An antibody Fv against an archaeal HTH arsR-type domain-containing protein

The starting design is an Fv whose heavy chain (HC) lies across the helices of an archaeal HTH arsR-type domain-containing protein, while its light chain (LC) reaches a neighboring loop. All structures and binding effects here are computed predictions, not measurements.

Target: MEELNLLERHLKILKLLEREGSMGIMRISQITEIPPHRVRYSLRVLETEGMITATPEGAKIIGNLNEFYKNLKEKIEETSVRLEEIKKLLDSSK

Starting design: VH: EVQLVQSGAEVKKPGASVKVSCKASGYTDNDYWIYWVRQAPGQGLEWIGEIFFLLGNTNFNEKFKSRATLTVDTSTSTAYLELSSLRSEDTAVYYCARDSGENYWGQGTLVTVSS VL: DIQMTQSPSSLSASVGDRVTITCKASQNIYDNLAWFQQKPGKAPKGLIYSATSLQSGVPSRFSGSGSGTDFTLTISSLQPEDFATYYCQQGYGISRTFGQGTKVEIK

This is the structural model for those sequences.
Amino acid sequence: MEELNLLERHLKILKLLEREGSMGIMRISQITEIPPHRVRYSLRVLETEGMITATPEGAKIIGNLNEFYKNLKEKIEETSVRLEEIKKLLDSSK
Amino acid sequence: EVQLVQSGAEVKKPGASVKVSCKASGYTDNDYWIYWVRQAPGQGLEWIGEIFFLLGNTNFNEKFKSRATLTVDTSTSTAYLELSSLRSEDTAVYYCARDSGENYWGQGTLVTVSS
Amino acid sequence: DIQMTQSPSSLSASVGDRVTITCKASQNIYDNLAWFQQKPGKAPKGLIYSATSLQSGVPSRFSGSGSGTDFTLTISSLQPEDFATYYCQQGYGISRTFGQGTKVEIK
């Protein structure tokens, strides 16, 4: 659950920056309704992953969004398949 | 209430490695950064690096990047700093700190490097 | 790296004095500034986060102001327990950096 909450938060931030361009922490926080310190945490994580960089004008996307979205979608699909397998195991042991 | 409790003092010879632990106790979520700072005797604060507790992403001060390793164990709420190839100038108090909006600091771990 | 410059490096003051410490960033860091207090032999203690927000349990005589590049810590009426070294820290850049510290001594 924590990892899914974080992925959702990062996706919201990346989608916003993709649409609007460079943006400061307070503006991101206002639009997304994410607390400013959580925005800062996510921007630092995304920066370590090479997706964004901090500039005097705010956070700016520098990474390959298409590749990021593709990898995220694959992870979501893999998780969904594993969840179905666990459900089947639960039912079979009944 | 969040508290950070570090491992005890260490005495090492030059060339050895040291591993300092930092256990977060009380209430936890893993959506935060732990950073490490050292303070040589009579000196200011020097940032070593940080680790994102949930995912393990790290950032380092370039000075330490080749010798420092940061890890976390989320099952025990513990962060670790390992510093290798120790020199006498690495003698310092090593602190962990939690940035969760408010900043909380461990009590410090004295590492003494002497021959 | 973003450099943080504190002023003054030391000061002498009396109980009851208003004390002001400044911190200047080499570039815009918005409000990503924290202030810490450290007494000899002790770990640093958080005072202010996000430039102006008072940390829980910190007396209201401490206040922070500023944004962008210029920041101020104010102690409105210095108390005996406030004689310590004070550090600012920026957390906007990928590397966290500290000011060199300001020692507040008894006059």

Numbering is sequential along each chain, and residues without HC or LC belong to the target. HC Asp29, HC Asp31, HC Glu50 and HC Asp99 form salt bridges with a spread of arginines: Arg9, Arg38, Arg40 and Arg44. HC Trp33 rests on Tyr41, Arg44 and Val45, CDR-H2 covers Leu6, and CDR-L1 meets the Pro56 loop.

1. The first round puts isoleucine in place of HC Leu55, which touches Glu3 and Leu6, and lysine in place of HC Gly101, whose backbone hydrogen-bonds to Tyr41. With these edits, the binder may well bind far less avidly, by prediction. No reliable pose emerges to show which is responsible.

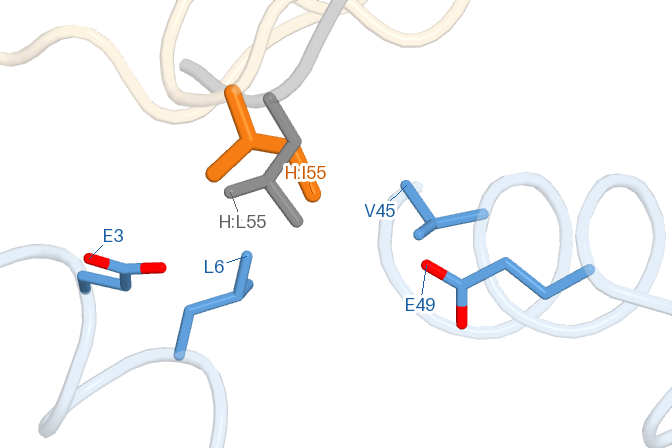
Isoleucine in place of HC Leu55 near Glu3 and Leu6, with the old side chain gray, the new orange and target residues blue. These views use one predicted model apiece and draw its polar contacts as dashes; the text goes by what most predictions agree on, which may be fewer bonds.

2. Glutamate goes in place of HC Asp31, which pairs with Arg9 and Arg38, and glutamine in place of HC Thr58, which grazes Thr48. Predicted binding goes down sharply. The pose is uncertain, but a longer acid might misalign those salt bridges.

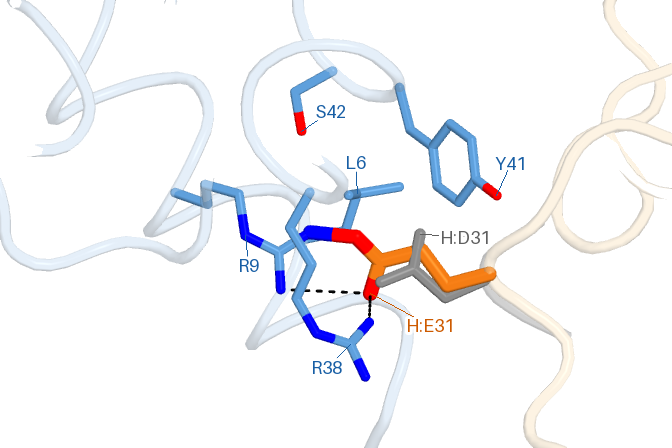
Glutamate in place of HC Asp31, near Arg9 and Arg38.

3. Aspartate goes in place of HC Ser100, whose backbone bonds to Tyr41, and histidine in place of HC Asn103, which lacks a steady contact. The predicted effect is favorable, and both edits are kept. HC Asp100 hydrogen-bonds to Tyr41, while LC Asn28 gains contact with Pro56 and LC Tyr92 with Thr55. An acid may suit this arginine-rich helix, though neither edit is isolated.

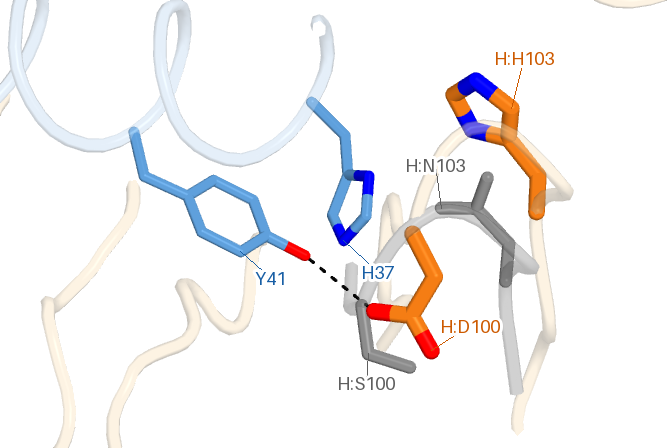
Aspartate in place of HC Ser100 and histidine in place of HC Asn103, with His37 and Tyr41.

4. Serine goes in place of HC Asp29, which pairs with Arg38 but lies near Glu2, and asparagine in place of HC Asp99, the partner of Arg40. Relative to the best design so far, this seems to strongly disfavor the modelled complex. No dependable pose results; losing the charges that meet those arginines is a plausible cause.

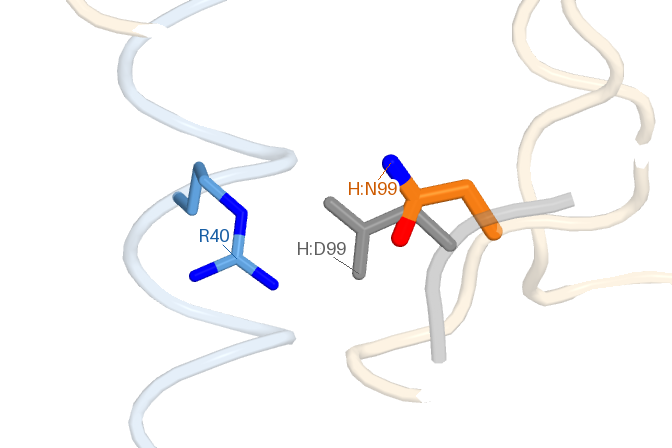
Asparagine in place of HC Asp99, overlaid on the earlier design's pose beside Arg40.

5. Tyrosine goes in place of HC His103, which has no steady contact, and histidine in place of LC Tyr30, which touches Gly24 and bonds to the backbone from Pro56 to Gly58. The binder is expected to bind much as before, and neither edit is kept. LC His30 retains only the Pro56 bond, suggesting the others are dispensable.

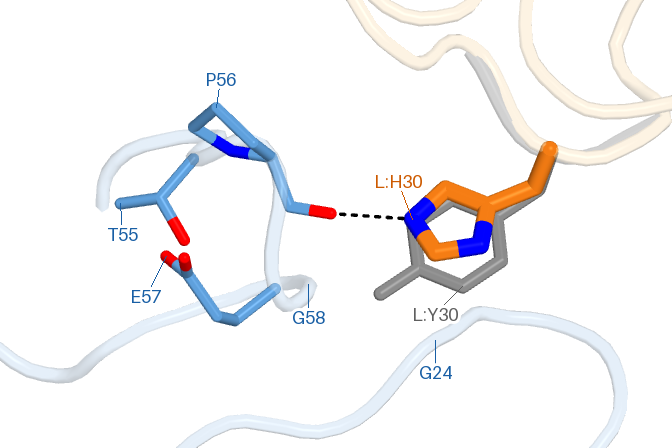
Histidine in place of LC Tyr30, near Pro56 and Gly58.

6. Methionine goes in place of HC Arg98, which makes no lasting contact, and tyrosine in place of LC Gln27, which touches Pro56. Computed binding goes up, and both edits carry forward. LC Tyr27 covers Thr55 and Pro56, HC Met98 has no steady partner, and HC Asp100 loses its Tyr41 bond. Broader packing could help, as could less positive charge near a basic surface.

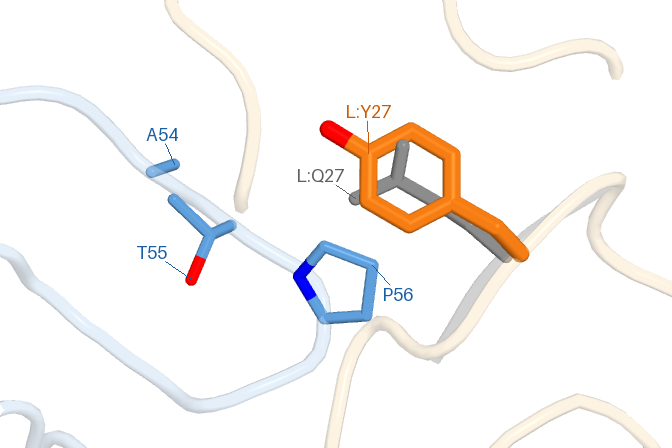
Tyrosine in place of LC Gln27, near Thr55 and Pro56.

7. Isoleucine goes in place of both HC Tyr32, which leans on Tyr41, and LC Tyr27, which covers Thr55 and Pro56. The prediction is very unfavorable. There is no trustworthy pose, but branched side chains may substitute poorly for flat rings.

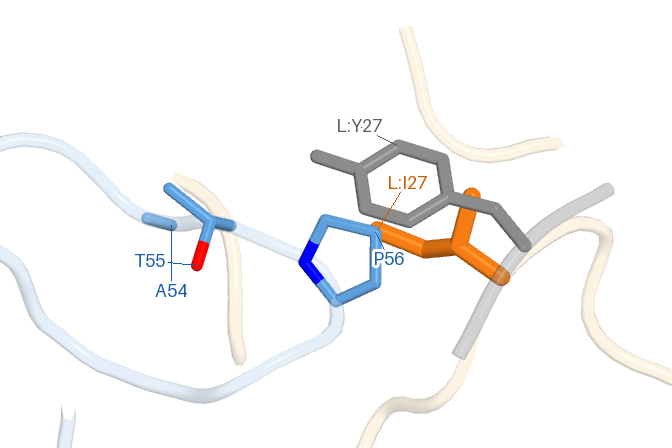
Isoleucine in place of LC Tyr27, near Thr55 and Pro56.

8. Phenylalanine goes in place of LC Tyr30, bonded to the Pro56 loop, and alanine in place of LC Ile94, which contacts Arg44 and Glu47. Modelled complex formation seems unaffected, and neither edit stays. LC Phe30 lies against Gly24 and Pro56 through Gly58, while LC Ala94 touches Glu47 and shifts its backbone bond there from Arg44. Ring packing may offset the missing hydroxyl.

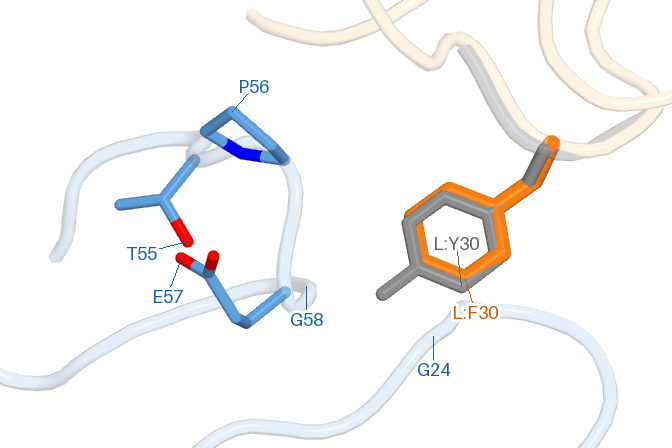
Phenylalanine in place of LC Tyr30, near Gly24 and Pro56.

9. Tryptophan goes in place of HC Asp31, the partner of Arg9 and Arg38, and valine in place of LC Tyr30 on the Pro56 loop. With this pair, the binder is predicted to bind far less avidly. It finds no convincing pose, perhaps through losing the salt bridges, the ring against the loop, or both.

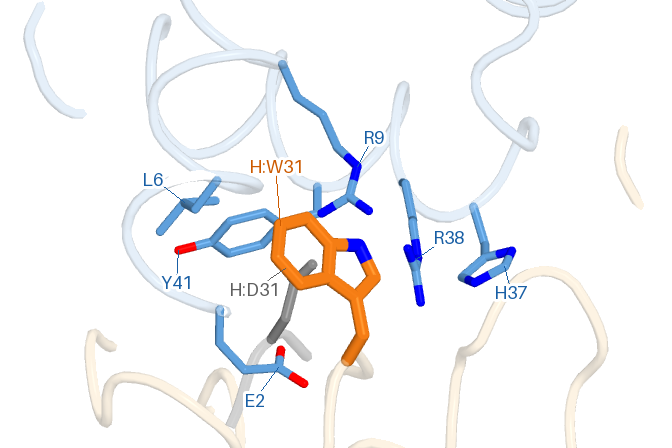
Tryptophan in place of HC Asp31, near Arg9 and Arg38.

10. Tryptophan goes in place of HC Asp99, paired with Arg40, and lysine in place of LC Arg96, close to the like-charged Arg44. Predicted binding drops steeply, leaving the pose unresolved. As in round 4, Arg40 loses its acid, which may be the common cause.

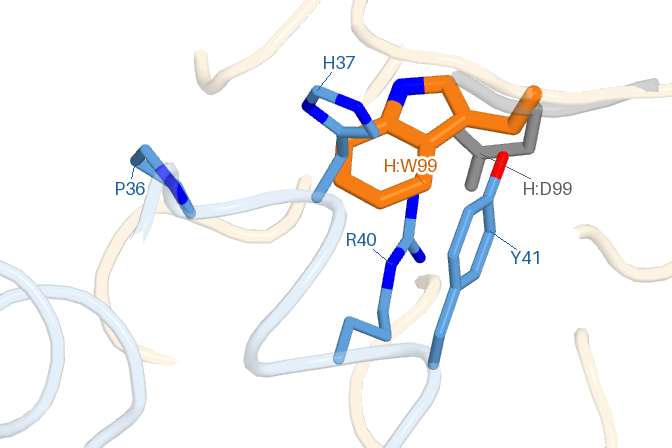
Tryptophan in place of HC Asp99, near Arg40 and Tyr41.

11. Proline goes in place of HC Leu55, against Glu3 and Leu6, and arginine in place of HC Asn59, which brushes Arg44 and Thr48. The computed effect is strongly unfavorable, with no settled pose. Proline might distort CDR-H2, or the new arginine might repel Arg44.

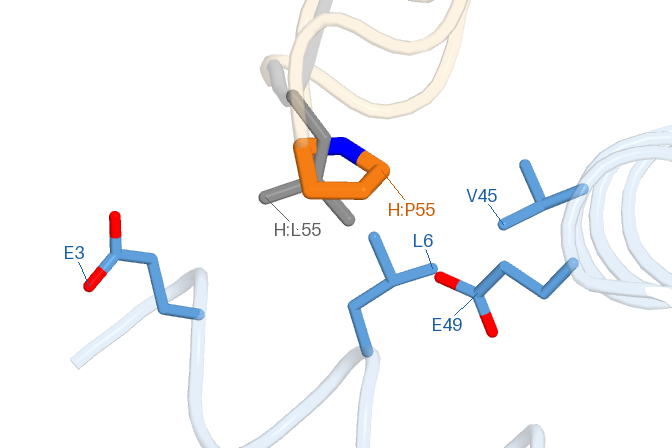
Proline in place of HC Leu55, near Glu3 and Leu6.

12. Glutamate goes in place of HC Asp100, whose backbone now bonds to His37, and phenylalanine in place of LC Tyr30 on the Pro56 loop. Relative to the best design so far, predicted complex formation seems unchanged, so neither is adopted. HC Glu100 only skims His37 and Tyr41, and LC Phe30 sits as in round 8. Preserving the charge and the ring may suffice.

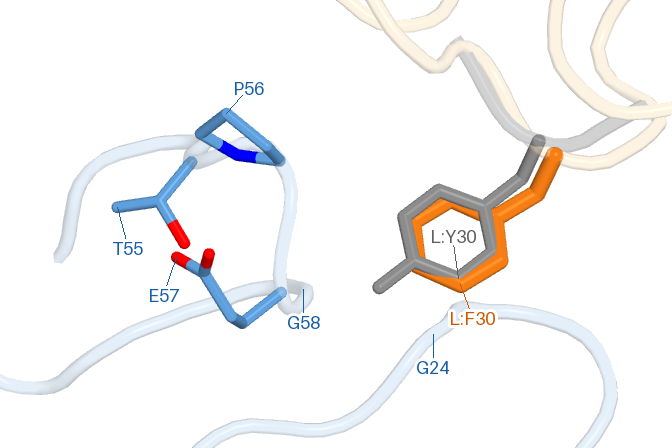
Phenylalanine in place of LC Tyr30, near Pro56 and Glu57.

13. Serine goes in place of HC Gly101, which grazes His37 and Arg40, and glutamine in place of LC Asn28, bonded to the Pro56 backbone. The binder is expected to bind much less avidly, and its placement is uncertain. Taken with round 1, this hints that HC position 101 has little room for a side chain.

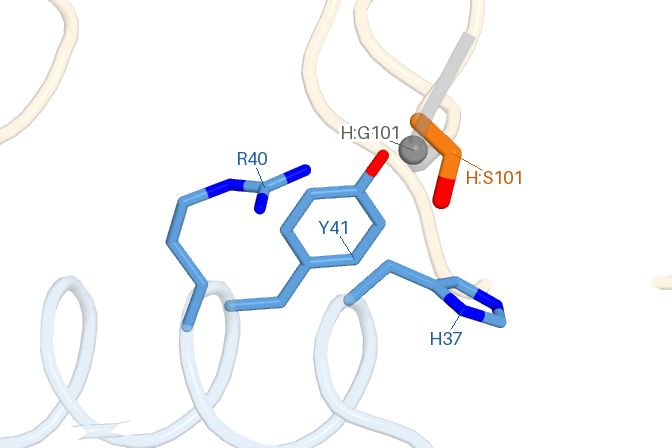
Serine in place of HC Gly101, near His37 and Arg40.

14. Valine goes in place of HC Leu54, against Glu2 and Leu6, and phenylalanine in place of LC Tyr30 on the Pro56 loop. Computed binding stays put, as does the best design so far. HC Val54 reaches the same partners and LC Phe30 still covers the loop, which probably explains the tolerance.

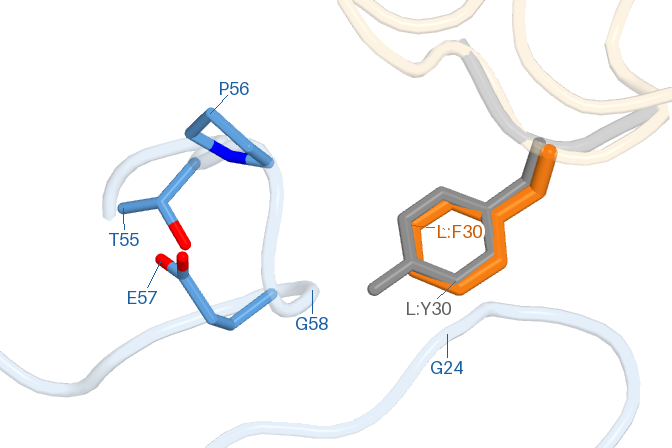
Phenylalanine in place of LC Tyr30, near Gly24 and Gly58.

15. Aspartate goes in place of LC Asn32, which brushes Ile25 and Arg40, and isoleucine in place of LC Ser50, which has no steady partner. The prediction is unfavorable, and both are dropped. LC Asp32 gains a salt bridge to Arg40 and LC Ile50 meets Met26, while HC Leu55 loses Glu3. These contacts do not readily explain the decline.

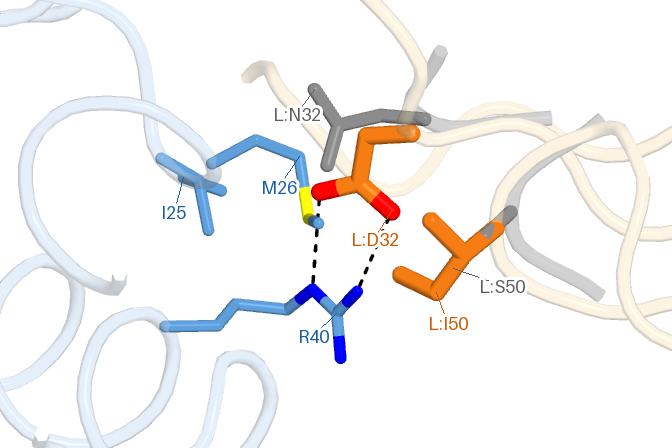
Aspartate in place of LC Asn32 and isoleucine in place of LC Ser50, with Ile25, Met26 and Arg40.

16. Phenylalanine goes in place of HC Leu55, against Glu3 and Leu6, and glutamate in place of HC Asp100, bonded to His37. This seems to heavily disfavor the modelled complex. HC Phe55 additionally reaches Leu7 and the HC Glu100 backbone bonds to Tyr41, but HC Asn30 loses a bond to Glu2 and HC Tyr32 leaves Tyr41. Since round 12 tolerates the glutamate, the bulkier ring may be displacing the heavy chain, though it is not tested alone.

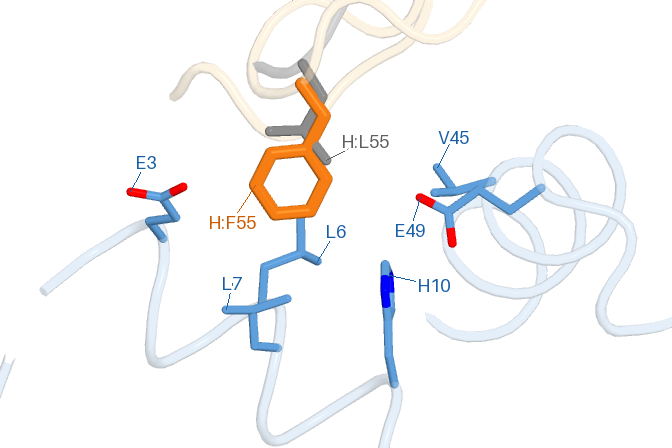
Phenylalanine in place of HC Leu55, near Glu3, Leu6 and Leu7.

17. Phenylalanine goes in place of both HC Trp33, which rests on Tyr41, Arg44 and Val45 and bonds to the Tyr41 backbone, and LC Tyr30 on the Pro56 loop. By prediction, the binder may well bind more avidly, and both edits are kept. Both rings keep their packing without the hydrogen bonds, HC Asn59 takes over Thr48 from HC Asn57, and LC Ile94 settles against Arg44. Earlier pairs containing LC Phe30 are neutral, so the smaller HC ring may allow closer seating, though a joint effect remains possible.

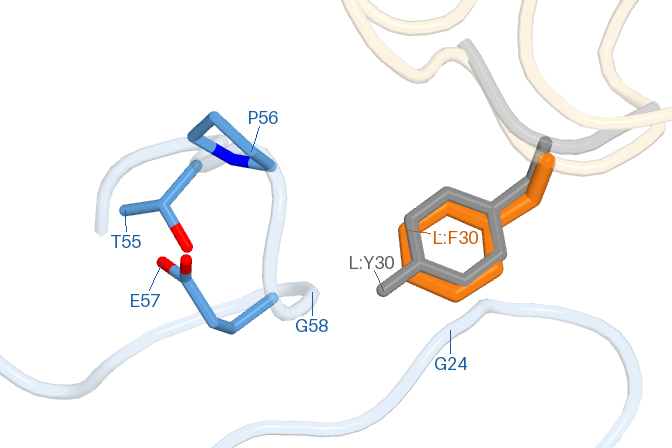
Phenylalanine in place of LC Tyr30, near Gly24, Pro56 and Glu57.

The round 17 design is the best overall, carrying HC Phe33, HC Met98, HC Asp100, HC His103, LC Tyr27 and LC Phe30. It is predicted to bind far better than the start, with moderate confidence in its interface.

Final design: VH: EVQLVQSGAEVKKPGASVKVSCKASGYTDNDYFIYWVRQAPGQGLEWIGEIFFLLGNTNFNEKFKSRATLTVDTSTSTAYLELSSLRSEDTAVYYCAMDDGEHYWGQGTLVTVSS VL: DIQMTQSPSSLSASVGDRVTITCKASYNIFDNLAWFQQKPGKAPKGLIYSATSLQSGVPSRFSGSGSGTDFTLTISSLQPEDFATYYCQQGYGISRTFGQGTKVEIK

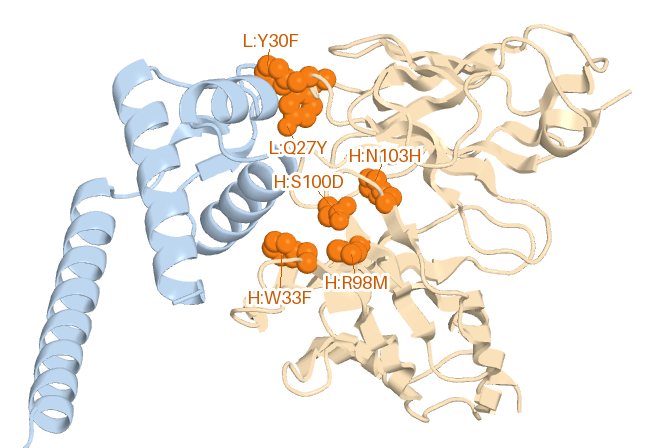
The final complex, with the target pale blue, the binder pale orange and side chains that differ from the start as orange spheres.

The predictions favor acids facing the target's arginines: aspartate at HC 29, 31 and 99, an acid at HC 100, and the unvaried HC Glu50. They favor rings at HC 32 and 33 over Tyr41 and at LC 27 and 30 along the Pro56 loop, where packing seems to matter more than the LC Tyr30 hydroxyl. Over Leu6 they prefer leucine at HC 55 and accept leucine or valine at HC 54. Although paired edits leave individual blame uncertain, they argue against removing the salt-bridging aspartates, lengthening HC Asp31, reshaping HC Leu55 or giving HC Gly101 a side chain.